# Mutations in a minibinder modelled against a RING1-like protein

A tryptophan on a helix, flanked by small nonpolar side chains and a few charged loop residues, marks this site on the E3 ubiquitin-protein ligase RING1-like protein of Cinnamomum micranthum f. kanehirae. Every structure here is computed, and every binding outcome is a prediction from the modelled interface rather than a measurement.

Target sequence: MAATTSPESYAPSTCPVDLFFDLDLALTTEEKPASGNPSPDSYVSGMPWDLSAAGICTVCMEEFGAGRGAKRMPCCHVYHDTCISTWLVIDRSCPLCRLPITF

Starting binder sequence: GSEVKTYKFKSKEKAKELLKEAEERGGTASIDEEEIDELDDKKAVVKVLKDSGKLYLKIDAELKDGTKKSFPLIIPNVPDDFDIEDYLEEIDD

Co-folded model of the target and the binder:
Amino acid sequence: MAATTSPESYAPSTCPVDLFFDLDLALTTEEKPASGNPSPDSYVSGMPWDLSAAGICTVCMEEFGAGRGAKRMPCCHVYHDTCISTWLVIDRSCPLCRLPITF
Amino acid sequence: GSEVKTYKFKSKEKAKELLKEAEERGGTASIDEEEIDELDDKKAVVKVLKDSGKLYLKIDAELKDGTKKSFPLIIPNVPDDFDIEDYLEEIDD
């Protein structure tokens, strides 16, 4: 009789930046200064994909499809990458919860 | 690229008409007619971007208690001849 004591495995699902393992060792402490704000495309590019997102993108009112996932905001709301990029042109916040986004 | 233009409501009646248009088209609306009545429409500022047949609006308004809030509104499926100036008056570029 096998006792299974812990089905809970907390995989830390953080977004680690493993600078230690990159072959491209660059001076990450020095960012290229921009003359203006970064574009919404640049910010959205750095957001994590959620390929398992379910439901609809509230920007376009279309469902998330297989193989074309969503970008996850820091507030955990998800949108198509192009949809949230367009929204961030007019407002730097989440369309659903209005959490401010700085970039 | 696209540029955001800034507007104000012509009246609360026009604001309600715009909200109704958005809902009939299946858009994203975070505000209803009762909330429009509670805003100071003189202080409300609307940013508008038209892109790919959609209107993206952000309503920056002040509530009765002086709290400033933003209300996103997205209207899909607008024709090219849709005239937002039926509802809004442009303030500044």

All mutations are in the 93-residue binder. Each variant derives from the best design so far, called the parent sequence.

## 1. Positions 54 and 56

With K to F at position 54 and Y to F at position 56 in place, the binder is predicted to underperform the parent sequence. Originally, binder K54 meets target C60, while Y56, on the same strand, covers target V59, T86, W87 and I90. The variant has no reliable placement, possibly because it lacks the charge or the hydroxyl, and is dropped.

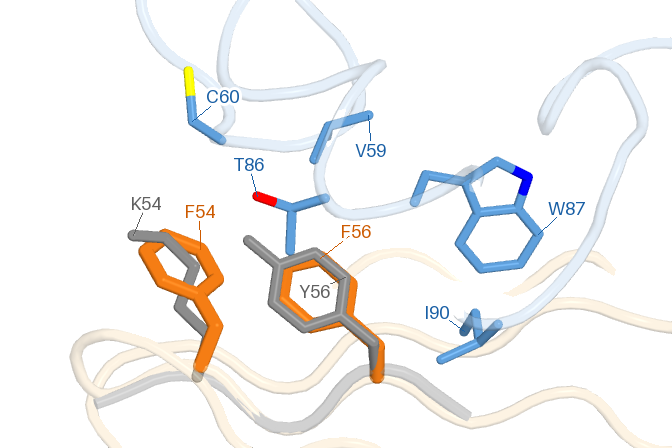
Both phenylalanine mutations are overlaid on the parent's pose near target V59, C60 and W87, with old side chains gray, new ones orange and target residues blue. Only one of the repeated predictions is pictured each time, with dashes for its possible hydrogen bonds; the description keeps to bonds found in a majority of the models.

## 2. Positions 6, 28, 58 and 74

The binder receives T to K at position 6, T to N at 28, K to R at 58 and I to T at 74. Predicted binding is impaired. In the parent, which stays, T28 hydrogen-bonds to the backbone of target T58, K58 forms a salt bridge with target D91, and I74 lies against target V59 and W87. Polar threonine may suit that last patch poorly, but the variant's pose is uncertain and no mutation is isolated.

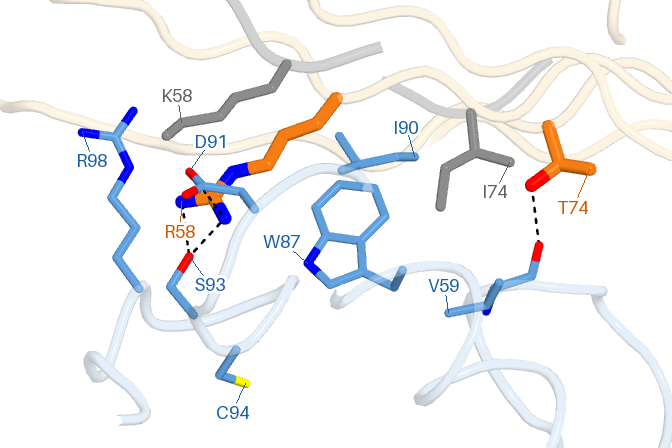
K to R at 58 and I to T at 74 appear with target V59, W87 and D91.

## 3. Positions 49 and 72

The sequence containing L to M at position 49 and P to A at position 72 is predicted to bind more loosely and is discarded. Binder L49 rests on target V89 and I90, and binder P72 on target W87 and P95. Both replacements add flexibility, a possible cost, though the new contacts are unresolved.

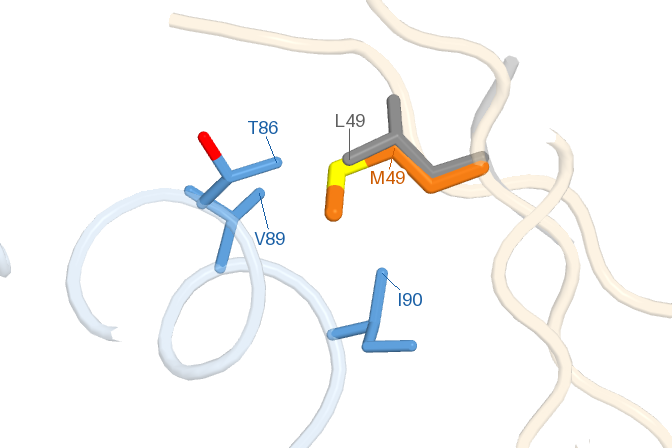
L to M at 49 is overlaid on the parent's pose beside target T86, V89 and I90.

## 4. Positions 28 and 71

With the parent as baseline, T to I at position 28 plus F to Y at position 71 greatly raises predicted affinity. Binder loop position 28 exchanges its hydrogen bond for packing against target T58, V59, P95 and L96. Binder Y71 engages target R98, which phenylalanine only grazes, while binder Y56 loses target I90. Burying isoleucine in a largely nonpolar patch plausibly helps, although the mutations are not separated. Both are carried forward.

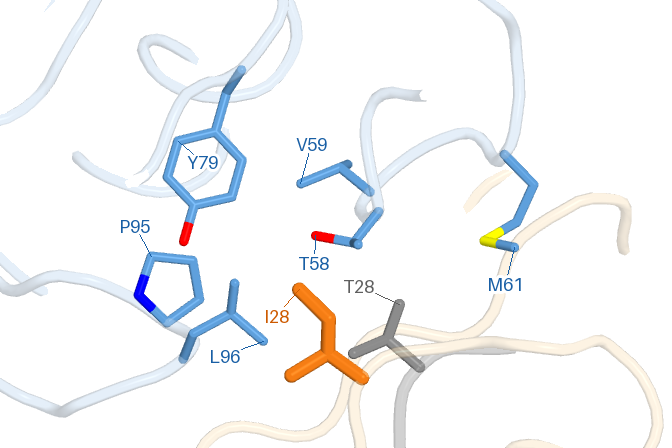
T to I at 28 is shown with target T58, V59, P95 and L96.

## 5. Positions 2, 30 and 72

Predicted binding by the variant with S to P at position 2, S to T at 30 and P to A at 72 surpasses the parent's. Binder T30 packs against target L96 and R98, replacing a backbone hydrogen bond to that arginine. Binder S70 gains a hydrogen bond to the same arginine as Y71 withdraws. Binder A72 retains target W87, P95 and R98 and may suit a strand better than proline. All three are kept, though P2 makes no lasting contact.

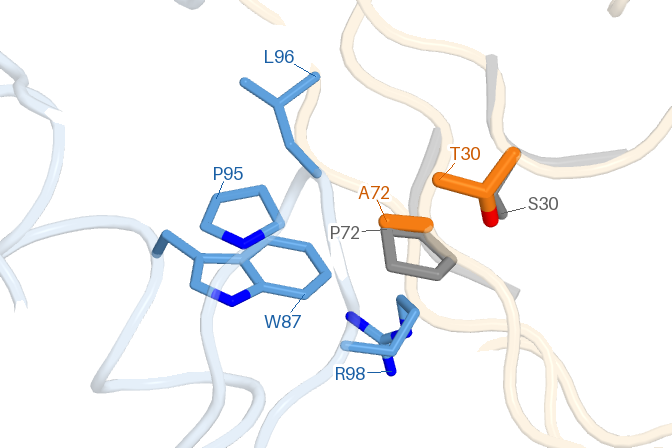
P to A at 72 and S to T at 30 appear with target W87, P95, L96 and R98.

## 6. Positions 28 and 71

Carrying I to Q at position 28 and Y to S at position 71, the binder is severely impaired in predicted binding and cannot be placed confidently. Binder Y71 only brushes target R98, so a polar amide facing target V59, P95 and L96 is the likelier cause. The parent stays.

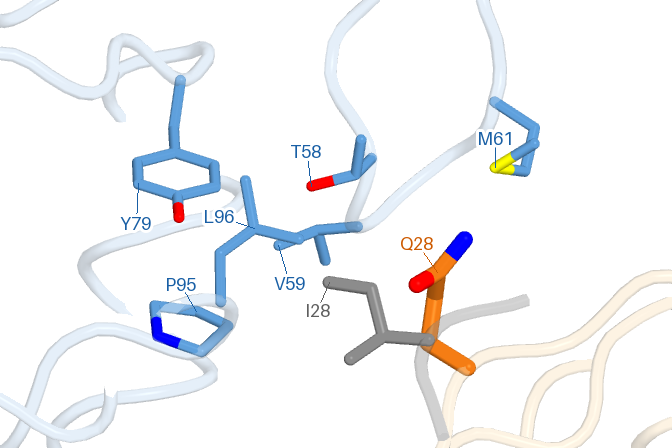
I to Q at 28 is shown with target V59, P95 and L96.

## 7. Positions 49 and 71

With L to Y at position 49 and Y to F at position 71 in place, the binder is expected to fall far below the parent, which stands. No dependable pose emerges. Position 71 has little contact to lose, whereas a ring at 49 may crowd target V89 and I90.

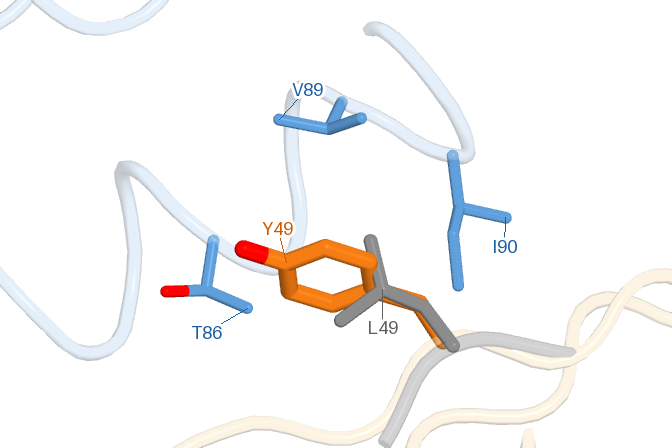
L to Y at 49 is overlaid on the parent's pose near target V89 and I90.

## 8. Positions 4 and 25

The binder is changed by V to M at position 4 and R to M at position 25. Essentially no net effect on binding is predicted. Binder M4 reaches target I90 and binder P76 gains target C60, but binder I28 loses target V59, P95 and L96. These shifts may cancel, and neither mutation is kept.

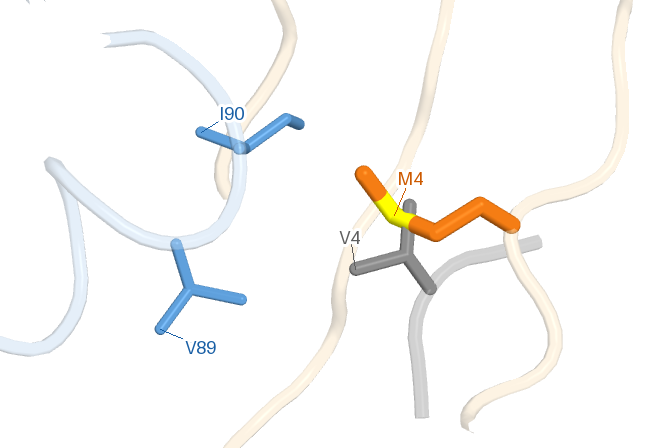
V to M at 4 appears beside target V89 and I90.

## 9. Positions 50 and 84

The sequence containing K to E at position 50 and I to V at position 84 is predicted to bind more tightly and becomes the parent. Neither position steadily touches the target before or after. Binder V4 gains target I90, but the contacts offer no clear explanation.

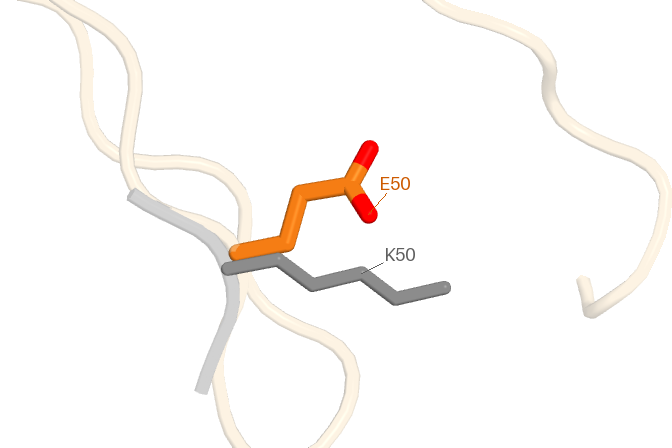
K to E at 50 is shown with no target residue close enough to draw.

## 10. Positions 51 and 58

Against the parent baseline, D to A at position 51 plus K to G at position 58 sharply lowers predicted affinity, leaving no trustworthy pose. Binder D51 only skims target T86, whereas binder K58 packs against target I90 and pairs with target D91. Glycine can do neither, which probably matters more. Both mutations are dropped.

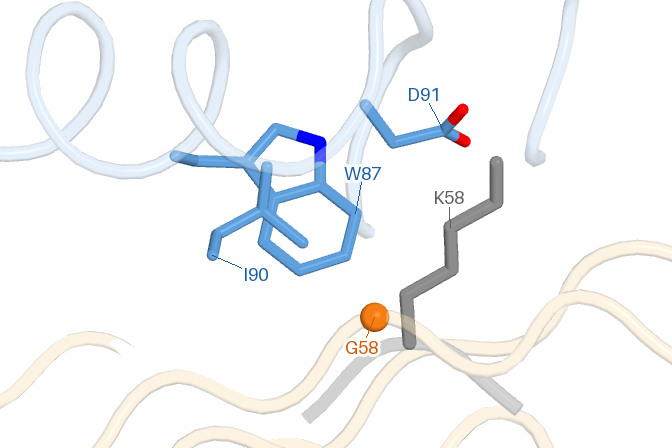
K to G at 58 appears with target W87, I90 and D91.

## 11. Positions 49, 51 and 76

Predicted binding by the variant with L to V at position 49, D to A at 51 and P to L at 76 resembles that of the parent, which is retained. The shorter V49 keeps only target I90, and binder I74 loses target W87 and P95. Perhaps in compensation, binder L76, P2 and K47 gain target C60, V89 and I90, respectively. Tolerance of A51 here points to the glycine as the problem in variant 10.

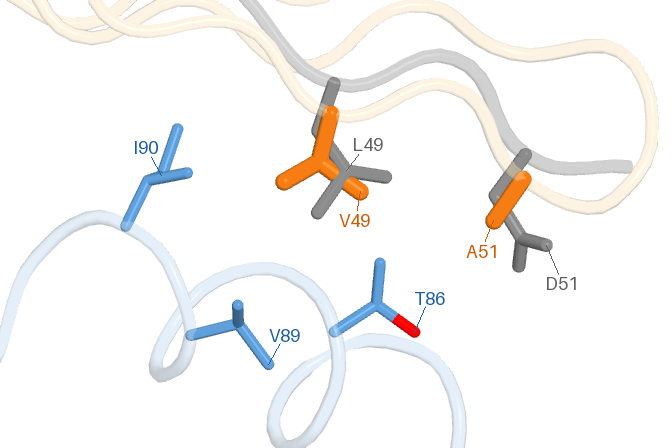
L to V at 49 and D to A at 51 appear with target T86, V89 and I90.

## 12. Positions 58 and 72

Carrying K to R at position 58 and A to I at position 72, the binder is heavily impaired in predicted binding and is set aside. Its placement is uncertain. Arginine preserves the charge facing target D91 but alters its geometry, and isoleucine may be too bulky against target W87 and P95.

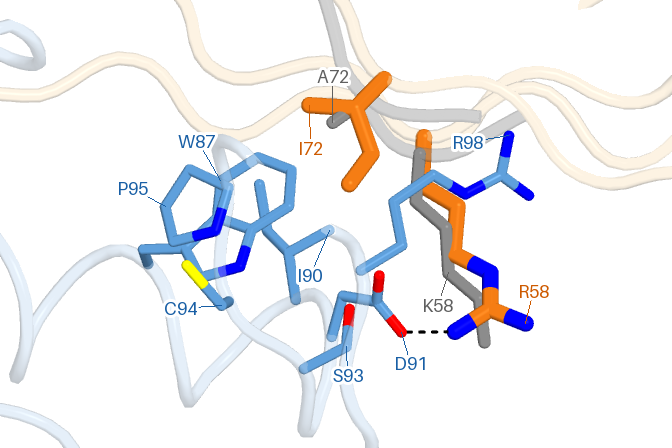
A to I at 72 and K to R at 58 appear with target W87, D91 and P95.

## 13. Positions 25, 28, 57 and 58

With R to M at position 25, I to Y at 28, L to V at 57 and K to Y at 58, the binder is predicted to greatly underperform the parent, which remains. No convincing pose forms. Binder positions 25 and 57 have only marginal contacts in the parent. Tyrosine may overfill the space at 28, and at 58 it cannot form the salt bridge.

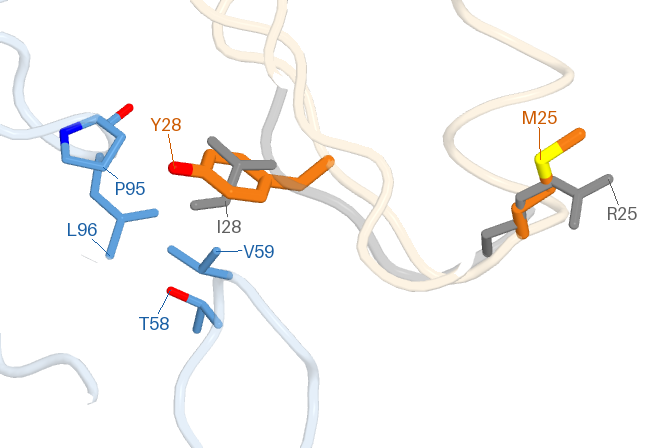
I to Y at 28 and R to M at 25 are overlaid on the parent's pose with target T58, V59, P95 and L96.

## 14. Positions 21, 25, 39 and 57

The binder receives E to I at position 21, R to K at 25, L to I at 39 and L to M at 57. Predicted binding is enhanced, and all four are carried forward. None of these positions more than grazes the target before or after. Target I90 gains binder Y56 and loses binder V4, so the benefit may be indirect, with no single mutation identifiable as its source.

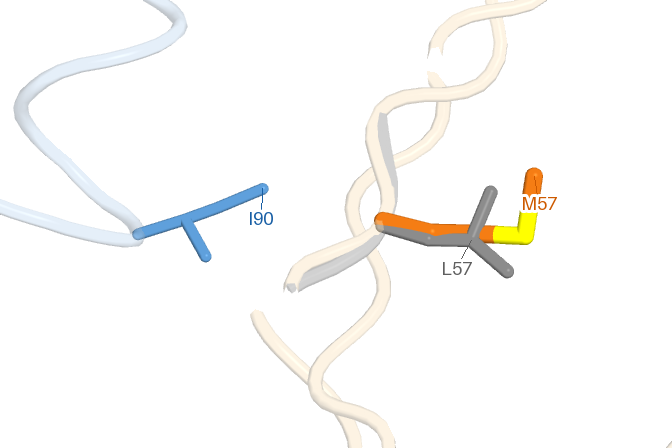
L to M at 57 is shown with target I90.

## 15. Positions 28 and 56

The sequence containing I to Y at position 28 and Y to S at position 56 is predicted to bind far more loosely and is rejected. Its contacts cannot be assigned reliably. Tyrosine may again crowd the target's loops, while serine is probably too small to replace a ring spanning target V59, T86, W87 and I90.

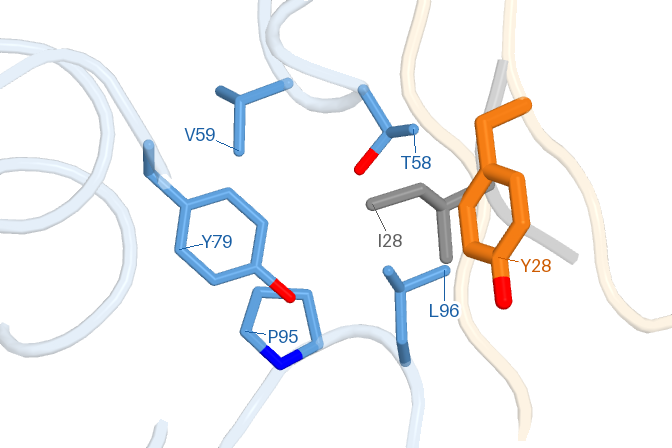
I to Y at 28 appears with target V59, Y79, P95 and L96.

## 16. Positions 57 and 72

Relative to the parent, M to V at position 57 plus A to I at position 72 greatly lowers predicted affinity, and neither is kept. Binder position 57 stays marginal. Binder I72 retains target W87 and P95, but target R98 loses both this side chain and a hydrogen bond from binder S70. Binder I28 and Y56 also lose target V59 and I90, respectively, suggesting that bulk at 72 wedges the surfaces apart, though V57 may contribute.

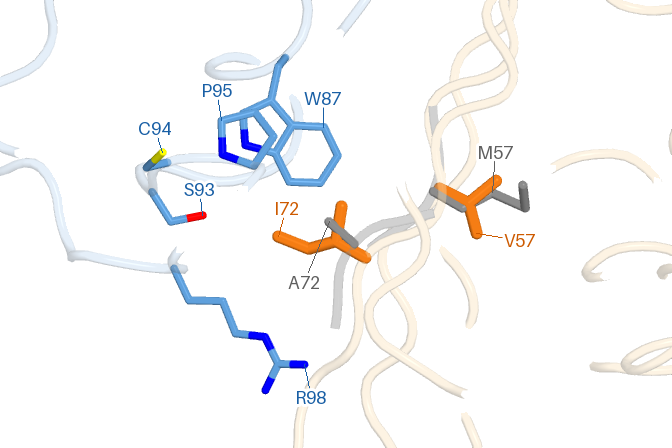
A to I at 72 and M to V at 57 appear with target W87, P95 and R98.

## What this target wants

Variant 14 is the best overall, with a confidently modelled interface and far better predicted binding than the start.

Final sequence: GPEVKTYKFKSKEKAKELLKIAEEKGGIATIDEEEIDEIDDKKAVVKVLEDSGKLYMKIDAELKDGTKKSYALIIPNVPDDFDVEDYLEEIDD

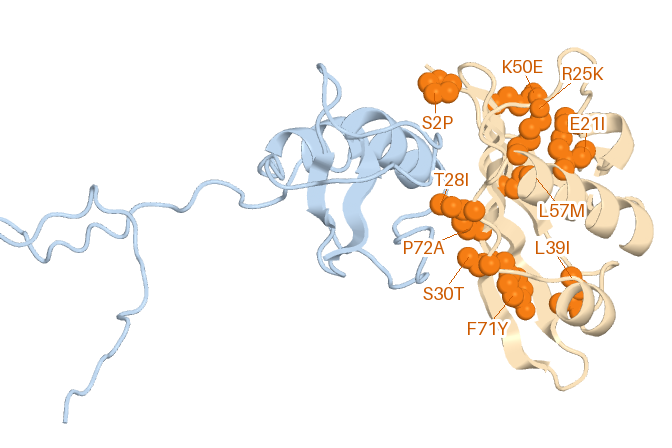
The final complex shows the target in pale blue and the binder in pale orange, with side chains that differ from the start as orange spheres.

The predictions favor nonpolar coverage of target W87 and its surroundings: isoleucine at binder position 28 against target V59, P95 and L96, tyrosine at 56 and isoleucine at 74 against the tryptophan, a small alanine at 72, and leucine or perhaps valine at 49 against target I90. They also favor polar partners for the charges, with lysine at 58 for target D91 and serine at 70 for target R98, which binder T30 also contacts.

They disfavor polar or aromatic residues at 28, a ring at 49, bulk at 72, and replacement of binder Y56 or K58. Because every variant combines mutations, each of these preferences remains an inference.